# Substitutions in a minibinder against dephospho-CoA kinase

Target, dephospho-CoA kinase: MIKVGLTGNFGMGKSTVAEIFRSLGAYVINTDKIVEELLNEASVIEEIKRLFGQEVISDGKLNKKYIAQIIFDNPLMRIYLENILHPKVFEKIDEIIKKIPERGEPKIVVIEAPVIFERGYQNRFDIIITVWTPEEIAIQRLQKKGISKQEAIKRLKAQFPIEMKKSKSDYIIDNSGSVEKTKAQVEELFQKLTALEHRYAGN

Starting binder: SVLSAAERREMRRMARKVVYFLRQELNRDELRVSLQQARDMLDYARRNLSEEEDADFMAFLEFAIQFLEEALA

Here is the predicted structure of the unmutated complex.
């Protein structure tokens, strides 16, 4: 089994690449969906309520939009909340991986994780892949999705430079061109990962 | 104190880690904003939260404020 950390900066197409890996037979884990699930757990809801007050509760559930606004303007509390949630996220990832049958090759697990470098999670993965697009193209794509240029720039500024991530990753996927060109790169890389996984399993 | 020495050391370690990451993302003016936000949150916590159940969060904020003040000195 090979655990792949799939990362990239805001708007650079990490989810597109993750879906291509899934179509090729990789097991894809989306950490944002895990966070959404954790935010529905009673113990997590209680902890967030204590920190931010009753205003974060709507109809017995967390008001995720309101929390997003609070942490957008308060980076200290955002990072504090990450330190509470991220250990639970990795526990859930381990639980999902344990449910993958030990027989049935290949076992390529792709974990879609945005802050691998920013939070020092490199050692959690066997392979790190960075999805890259020129920043100008990423901003244009985000604007077409209704995200303001100002918000896009603010989020990109909070991340490590993409060139540093490219230099520290095992592989890079260039998502600046057509979907077909991105798919061809992912297909070639999946073949390499499958061959590497067979070498681990053969030993 | 409501926190054990071990629990207090853990909150200090967490605060150092959080402020370290914060300094990677923010310039000095933005760090000053974060410092004021931490002070406001600590004032809120002291007035509105339980000294027994939320002592760890208050200790975290106290250490984070200290580390932010040191970074901005």
């Amino acid at each position: 089994m090979i655990k792949v950390g799939l990362t990239g900066n805001f708007g650079m197409g990490k989810s597109t690449v993750a879906e291509i890996f899934r179509s090729l037979g990789a097991y894809v884990i989306n950490t944002d969906k895990i966070v959404e699930e954790l935010l529905n757990e009673a113990s997590v809801i209680e902890e967030i309520k204590r920190l931010f007050g009753q205003e974060v509760i709507s109809d017995g559930k967390l008001n995720k939009k309101y929390i997003a606004q609070i942490i957008f303007d308060n980076p200290l509390m955002r990072i504090y909340l990450e330190n509470i949630l991220h250990p639970k996220v990795f526990e859930k990832i381990d639980e999902i991986i344990k449910k993958i049958p030990e027989r049935g090759e290949p076992k390529i697990v792709v974990i879609e994780a945005p802050v691998i470098f920013e939070r020092g999670y490199q050692n959690r993965f066997d392979i790190i892949i960075t999805v890259w697009t020129p920043e100008e193209i990423a901003i244009q794509r985000l604007q077409k999705k209704g995200i303001s240029k100002q918000e896009a720039i603010k989020r990109l500024k909070a991340q490590f430079p993409i060139e540093m991530k490219k230099s520290k990753s095992d592989y890079i996927i260039d998502n600046s061109g057509s979907v077909e060109k991105t798919k061809a790169q992912v297909e070639e890389l999946f073949q390499k990962l499958t061959a590497l996984e067979h070498r681990y399993a053969g030993n | 104190s409501v926190l054990s020495a071990a629990e207090r050391r853990e909150m200090r370690r967490m605060a150092r880690k959080v402020v370290y990451f914060l300094r990677q993302e923010l310039n000095r003016d933005e760090l000053r904003v974060s410092l004021q936000q931490a002070r406001d949150m600590l004032d809120y916590a002291r007035r509105n939260l339980s000294e027994e159940e939320d002592a760890d969060f208050m200790a975290f904020l106290e250490f984070a404020i200290q580390f932010l003040e040191e970074a901005l000195a």

All structures and changes in binding described here were computed, and none was measured in the lab.

1. The first design combined Leu22Lys and Glu25Asp in the binder's first helix. Leu22 had rested on target Pro75, Leu76 and Ile79, while Glu25 had formed salt bridges with target Arg78 and Arg119. Benchmarked against the reference (the best design so far, here the starting binder), the variant ranked far lower for predicted binding. It could not be placed reliably on the target. A charge on a nonpolar patch and a shorter reach toward the arginines were both plausible causes.

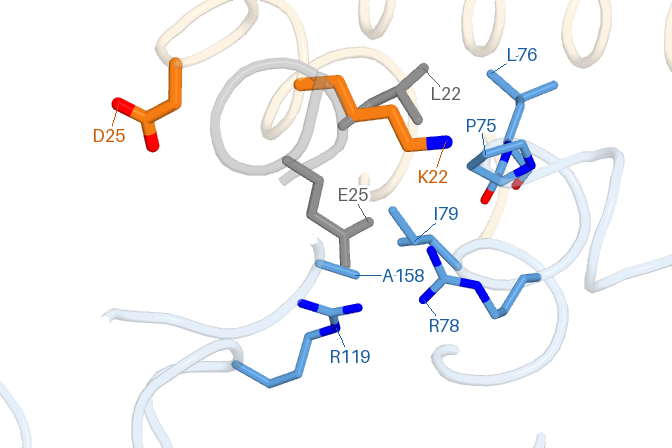
Leu22Lys and Glu25Asp overlaid on the earlier pose near target Pro75, Leu76, Arg78, Ile79 and Arg119, with old side chains in gray, new ones in orange and target residues in blue. In every panel, a dashed line is a polar contact in that particular model; the text counts only contacts that most of the models share.

2. Glu25Tyr replaced only the glutamate that had paired with target Arg78 and Arg119. The mutant was predicted to bind less avidly than the reference. Tyr25 lay against target Ala158 and the salt bridges were gone, which suggested that a neutral ring could not make up for a negative charge beside these arginines.

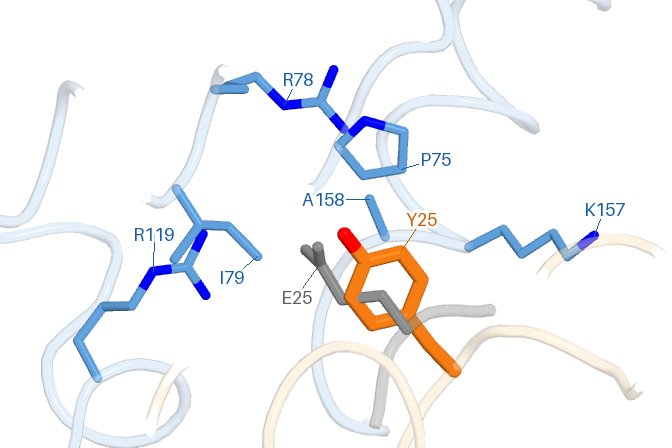
Glu25Tyr with target Arg78, Arg119 and Ala158.

3. Leu22Phe and Gln24Phe put aromatic rings on the first helix, where Leu22 had covered target Pro75, Leu76 and Ile79 and Gln24 had only grazed target Phe160. The modelled interaction lost a great deal of strength against the reference. No dependable binding arrangement emerged. A ring may have been too bulky for the leucine's place, although the effects of the two substitutions could not be separated.

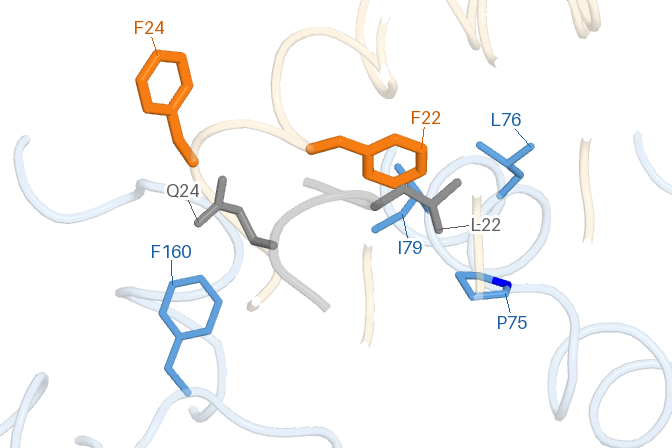
Leu22Phe and Gln24Phe with target Pro75, Leu76, Ile79 and Phe160.

4. Val18Thr exchanged a methyl group for a hydroxyl on a first-helix residue that had touched target Leu76 and Ile79. With this substitution in the binder, binding was expected to improve. Thr18 stayed against Ile79 and formed a hydrogen bond to target Asn83. Threonine probably suited this border between nonpolar and polar surface because it offered a group for each. The design became the reference.

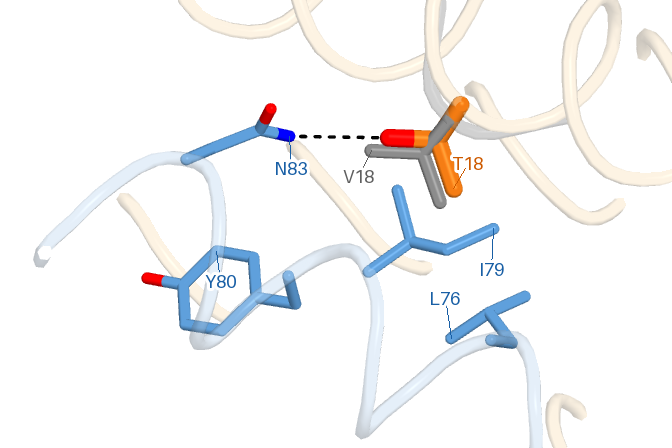
Val18Thr with target Leu76, Ile79, Tyr80 and Asn83.

5. Phe21Glu in the first helix was paired with Phe57Leu in the third. Phe21 had lain against target Ile79 and Arg119, and Phe57 against target Leu51, Met77 and Tyr80. Following these substitutions, the target was predicted to be bound far worse than by the reference. The complex was too uncertain for contacts to be read. Both changes removed aromatic surface, and glutamate would also have brought a charge next to Ile79, so either could have been responsible.

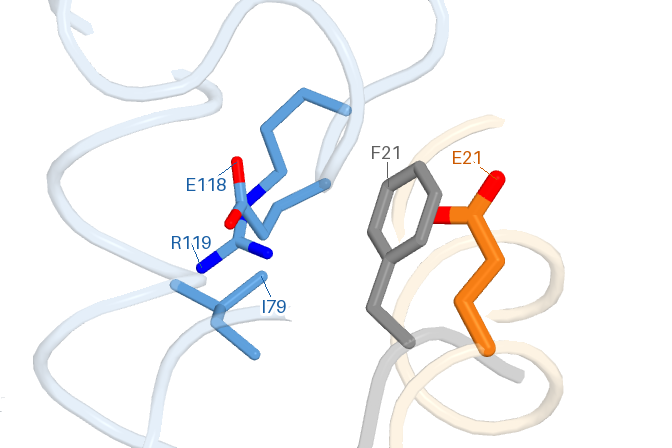
Phe21Glu overlaid on the earlier pose, with target Ile79, Glu118 and Arg119.

6. Glu25Lys reversed the charge of a residue that, in the Thr18 reference, formed a salt bridge with target Arg78 and touched target Ala158. Set against that reference, the variant ranked far lower for computed binding. Its position on the target was unresolved. Repulsion from Arg78 was the likely cause, consistent with the smaller penalty for neutral tyrosine at the same position.

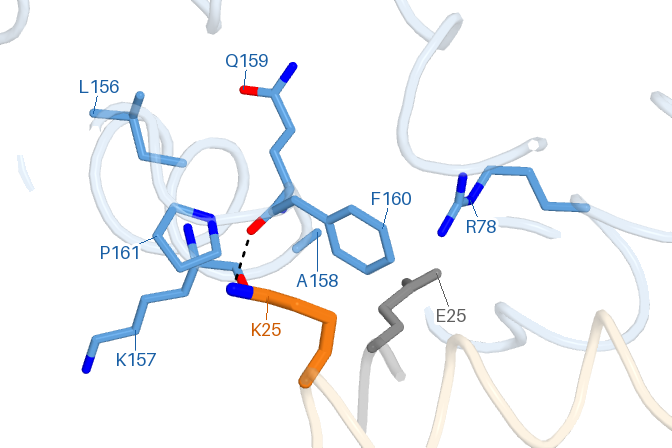
Glu25Lys with target Arg78, Lys157, Ala158 and Phe160.

7. Thr18Gly removed the side chain that had touched target Ile79 and hydrogen-bonded to target Asn83. The mutant was expected to bind less avidly than the reference. Gly18 scarcely reached Ile79, although binder Met41 and Ala64 gained contact with target Met77 and Leu76, respectively. The lost side-chain interactions, and perhaps glycine's tendency to loosen a helix, seemed to outweigh those gains.

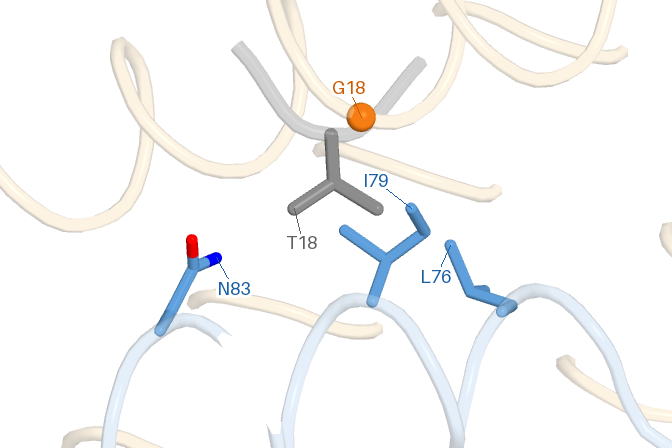
Thr18Gly with target Leu76, Ile79 and Asn83.

8. Leu26Trp and Ala64Ile enlarged two binder residues. Leu26, in the loop after the first helix, had leaned on target Pro75, and Ala64, in the third helix, had just brushed target Leu76. The predicted interaction was much weaker than that of the reference. No trustworthy complex was obtained. Crowding around Pro75 and Leu76 was a reasonable explanation, but it could not be assigned to either substitution alone.

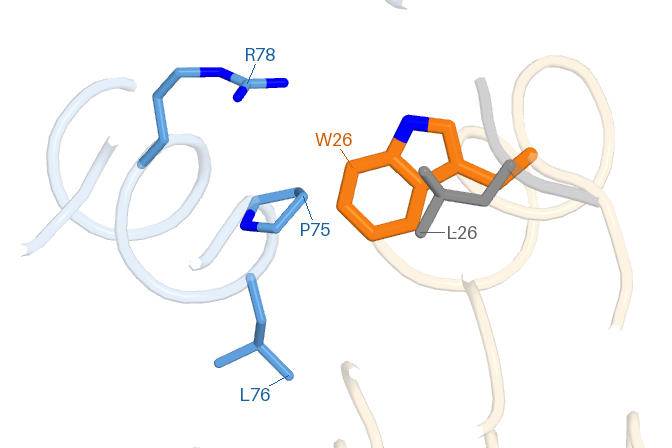
Leu26Trp overlaid on the earlier pose, with target Pro75, Leu76 and Arg78.

9. Gln37His changed a second-helix residue that had hydrogen-bonded to the backbone of target Asp73 and rested against target Asn74. Once histidine was introduced, binding was predicted to weaken. His37 kept the contact with Asn74 but lost the hydrogen bond. The shorter, stiffer side chain probably could not present a donor where the glutamine amide had.

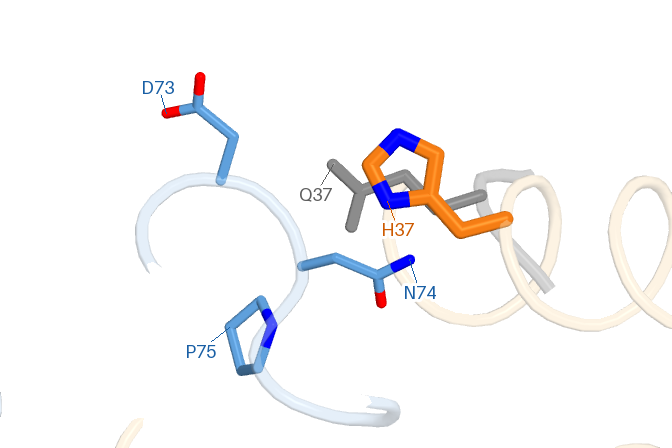
Gln37His with target Asp73, Asn74 and Pro75.

10. Leu22Tyr altered only the leucine seated on target Pro75, Leu76 and Ile79. After this substitution, the target was expected to be held far less well than by the reference. The binder had no well-defined placement, so the reason had to be inferred: this nonpolar patch seemed to accommodate a compact aliphatic side chain better than a large ring with a hydroxyl. That also fitted the earlier paired substitutions involving position 22.

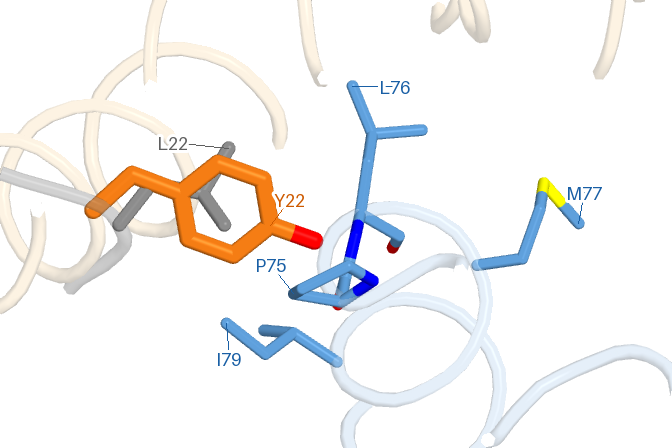
Leu22Tyr overlaid on the earlier pose, with target Pro75, Leu76, Met77 and Ile79.

11. Ser34Gly trimmed a second-helix residue that had made only glancing contact with target Pro75. Compared with the reference, the variant ranked far lower for predicted binding. It yielded no reliable complex, and so slight a contact did not explain so large a loss. Glycine may have destabilized the helix.

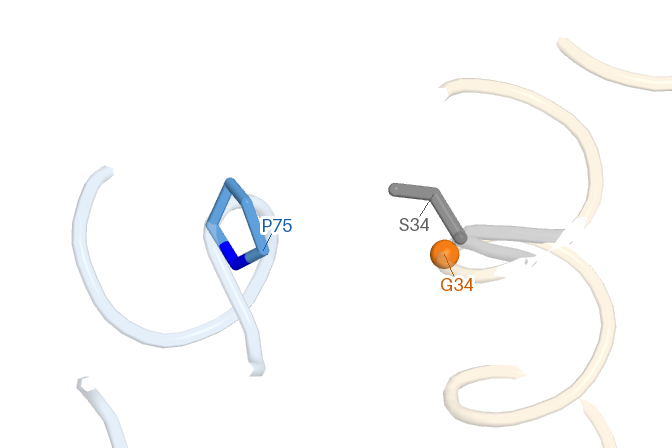
Ser34Gly overlaid on the earlier pose, with target Pro75.

12. Thr18Leu put a larger, nonpolar side chain where threonine had met target Ile79 and hydrogen-bonded to target Asn83. The mutant was predicted to bind about as avidly as the reference. Leu18 touched target Ile79, Tyr80 and Asn83, and binder Lys17 gained a hydrogen bond to Asn83. Meanwhile, binder Met14 lost contact with Asn83, as did binder Phe60 with target Leu76. The gains and losses apparently balanced, and Thr18 was retained.

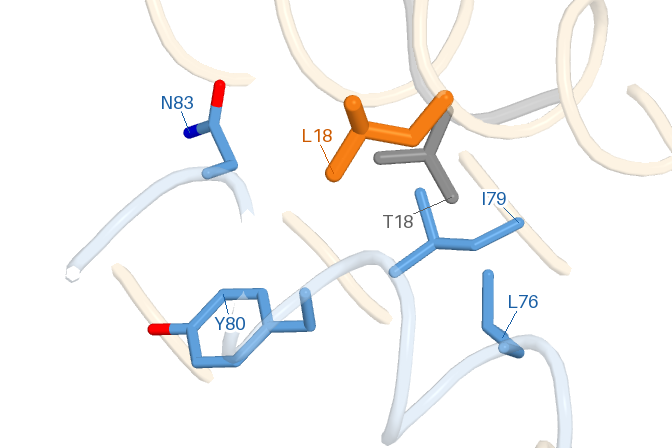
Thr18Leu with target Leu76, Ile79, Tyr80 and Asn83.

13. Leu22Phe was combined with Gln37Leu. Leu22 had sat on target Pro75, Leu76 and Ile79, while Gln37 had engaged target Asn74 and the backbone of target Asp73. The computed interaction fell far short of the reference in strength. The new contacts could not be established. Leucine's side chain could not have supplied the hydrogen bond to Asp73, and the ring at position 22 may have fitted poorly, but the share of each was unknown.

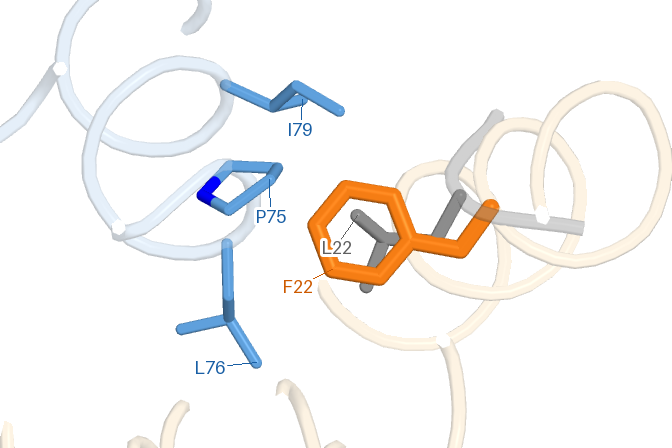
Leu22Phe overlaid on the earlier pose, with target Pro75, Leu76 and Ile79.

14. Thr18Val and Phe21Ser restored the starting valine and shrank its neighbour one helical turn away. Thr18 had contacted target Ile79 and Asn83, and Phe21 target Ile79 and Arg119. With both introduced, binding was expected to weaken. Val18 touched target Leu76 and Ile79 with no hydrogen bond to Asn83, while Ser21 reached only Ile79. Valine had already ranked below threonine, so the cost of losing the ring was not isolated.

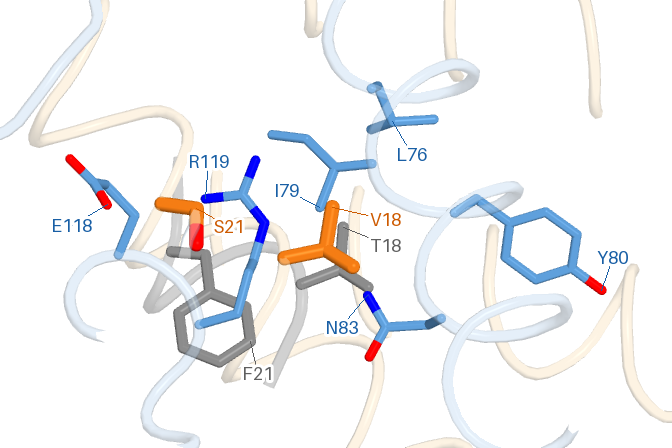
Thr18Val and Phe21Ser with target Leu76, Ile79, Asn83 and Arg119.

15. Asp56His replaced a third-helix residue that had made no consistent contact with the target. Following this substitution, the target was predicted to be bound better than by the reference. His56 hydrogen-bonded to target Arg50 and lay against both Arg50 and target Leu51. Binder Glu10 took over from binder Asp54 as the salt-bridge partner of Arg50, and binder Met11 picked up contacts with target Leu51 and Tyr80 that binder Phe57 gave up. The gain probably came from engaging Arg50 and Leu51, perhaps helped by this rearrangement. The design, carrying Thr18 and His56, became the reference.

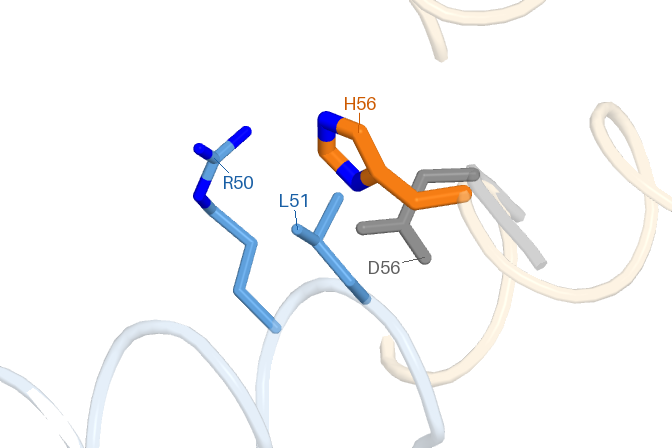
Asp56His with target Arg50 and Leu51, the earlier binder overlaid on the new pose.

16. Asp54Asn and His56Met both lay in the third helix. Binder Asp54 had hydrogen-bonded to the backbone of target Gln54, and His56 had touched target Arg50 and Leu51, with a hydrogen bond to the arginine. Benchmarked against the reference, the variant ranked higher for predicted binding. Asn54 kept the backbone bond, and Met56 lay against Arg50 and Leu51 without a hydrogen bond. Elsewhere, binder Glu30 gained a salt bridge to target Lys157, while binder Met11, Met14 and Tyr44 lost their respective contacts with target Tyr80, Leu51 and Glu55. Packing may have mattered more than hydrogen bonding at position 56, but neither substitution could be credited alone. Both were carried into the new reference.

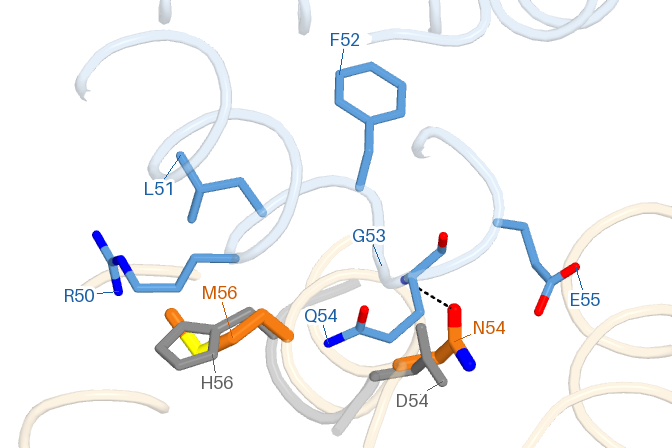
Asp54Asn and His56Met with target Arg50, Leu51, Gln54 and Glu55.

17. Glu30Asp shortened the second-helix side chain that had paired with target Lys157. The mutant was expected to bind much as the reference did. Asp30 made no lasting contact with the target, which suggested that the salt bridge had contributed little, as is common for ion pairs exposed to water. The reference kept Glu30.

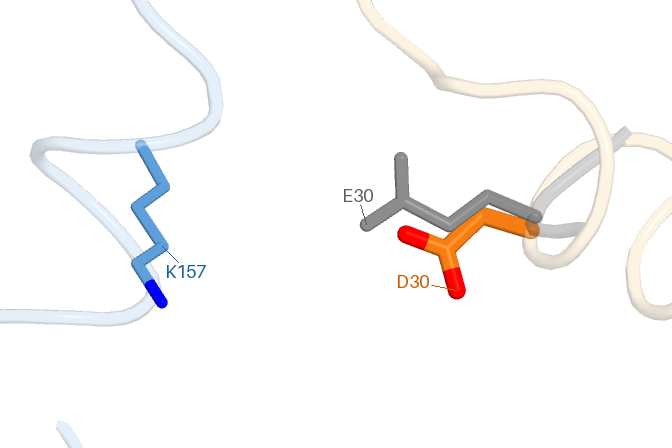
Glu30Asp with target Lys157.

The best design overall was design 16, which differed from the starting binder by Val18Thr, Asp54Asn and Asp56Met. It ranked far above the start for predicted binding, and its interface was modelled with confidence.

Final binder: SVLSAAERREMRRMARKTVYFLRQELNRDELRVSLQQARDMLDYARRNLSEEENAMFMAFLEFAIQFLEEALA

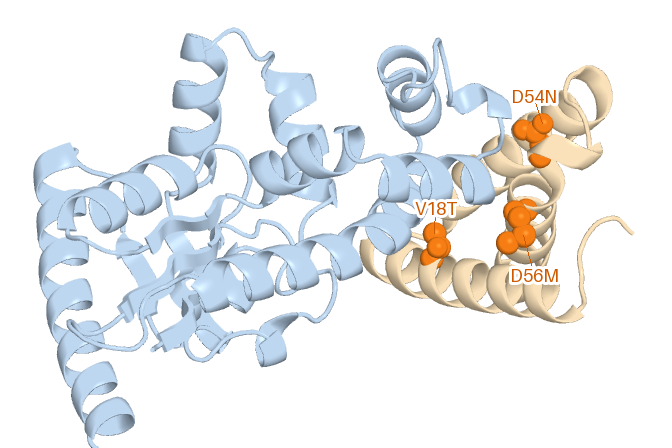
The whole final complex, with the target in pale blue, the binder in pale orange and the side chains that differ from the start as orange spheres.

The predictions favored a binder whose first helix covered target Pro75, Leu76 and Ile79 with well-fitted nonpolar side chains. Leucine was preferred at binder position 22, and Phe21 and Leu26 were worth keeping beside it, although they were changed only in pairs with other residues. Around that patch, the predictions favored glutamate at position 25 for target Arg78 and Arg119, and glutamine at 37 for the backbone of target Asp73. Position 18 did best with threonine or leucine, each of which reached both target Ile79 and Asn83.

On the third helix, the preference was for a side chain at position 56 that could lie against target Arg50 and Leu51, with Met56 alongside Asn54 the best combination tried. Binder Phe57 and Phe60 covered target Met77 and Tyr80 in the final model, though neither was tested alone. The changes that the predictions argued against were a positive or aromatic residue at position 25, an aromatic ring or probably a charge at 22, added bulk at 26 and 64 together, and glycine at helical positions 18 and 34.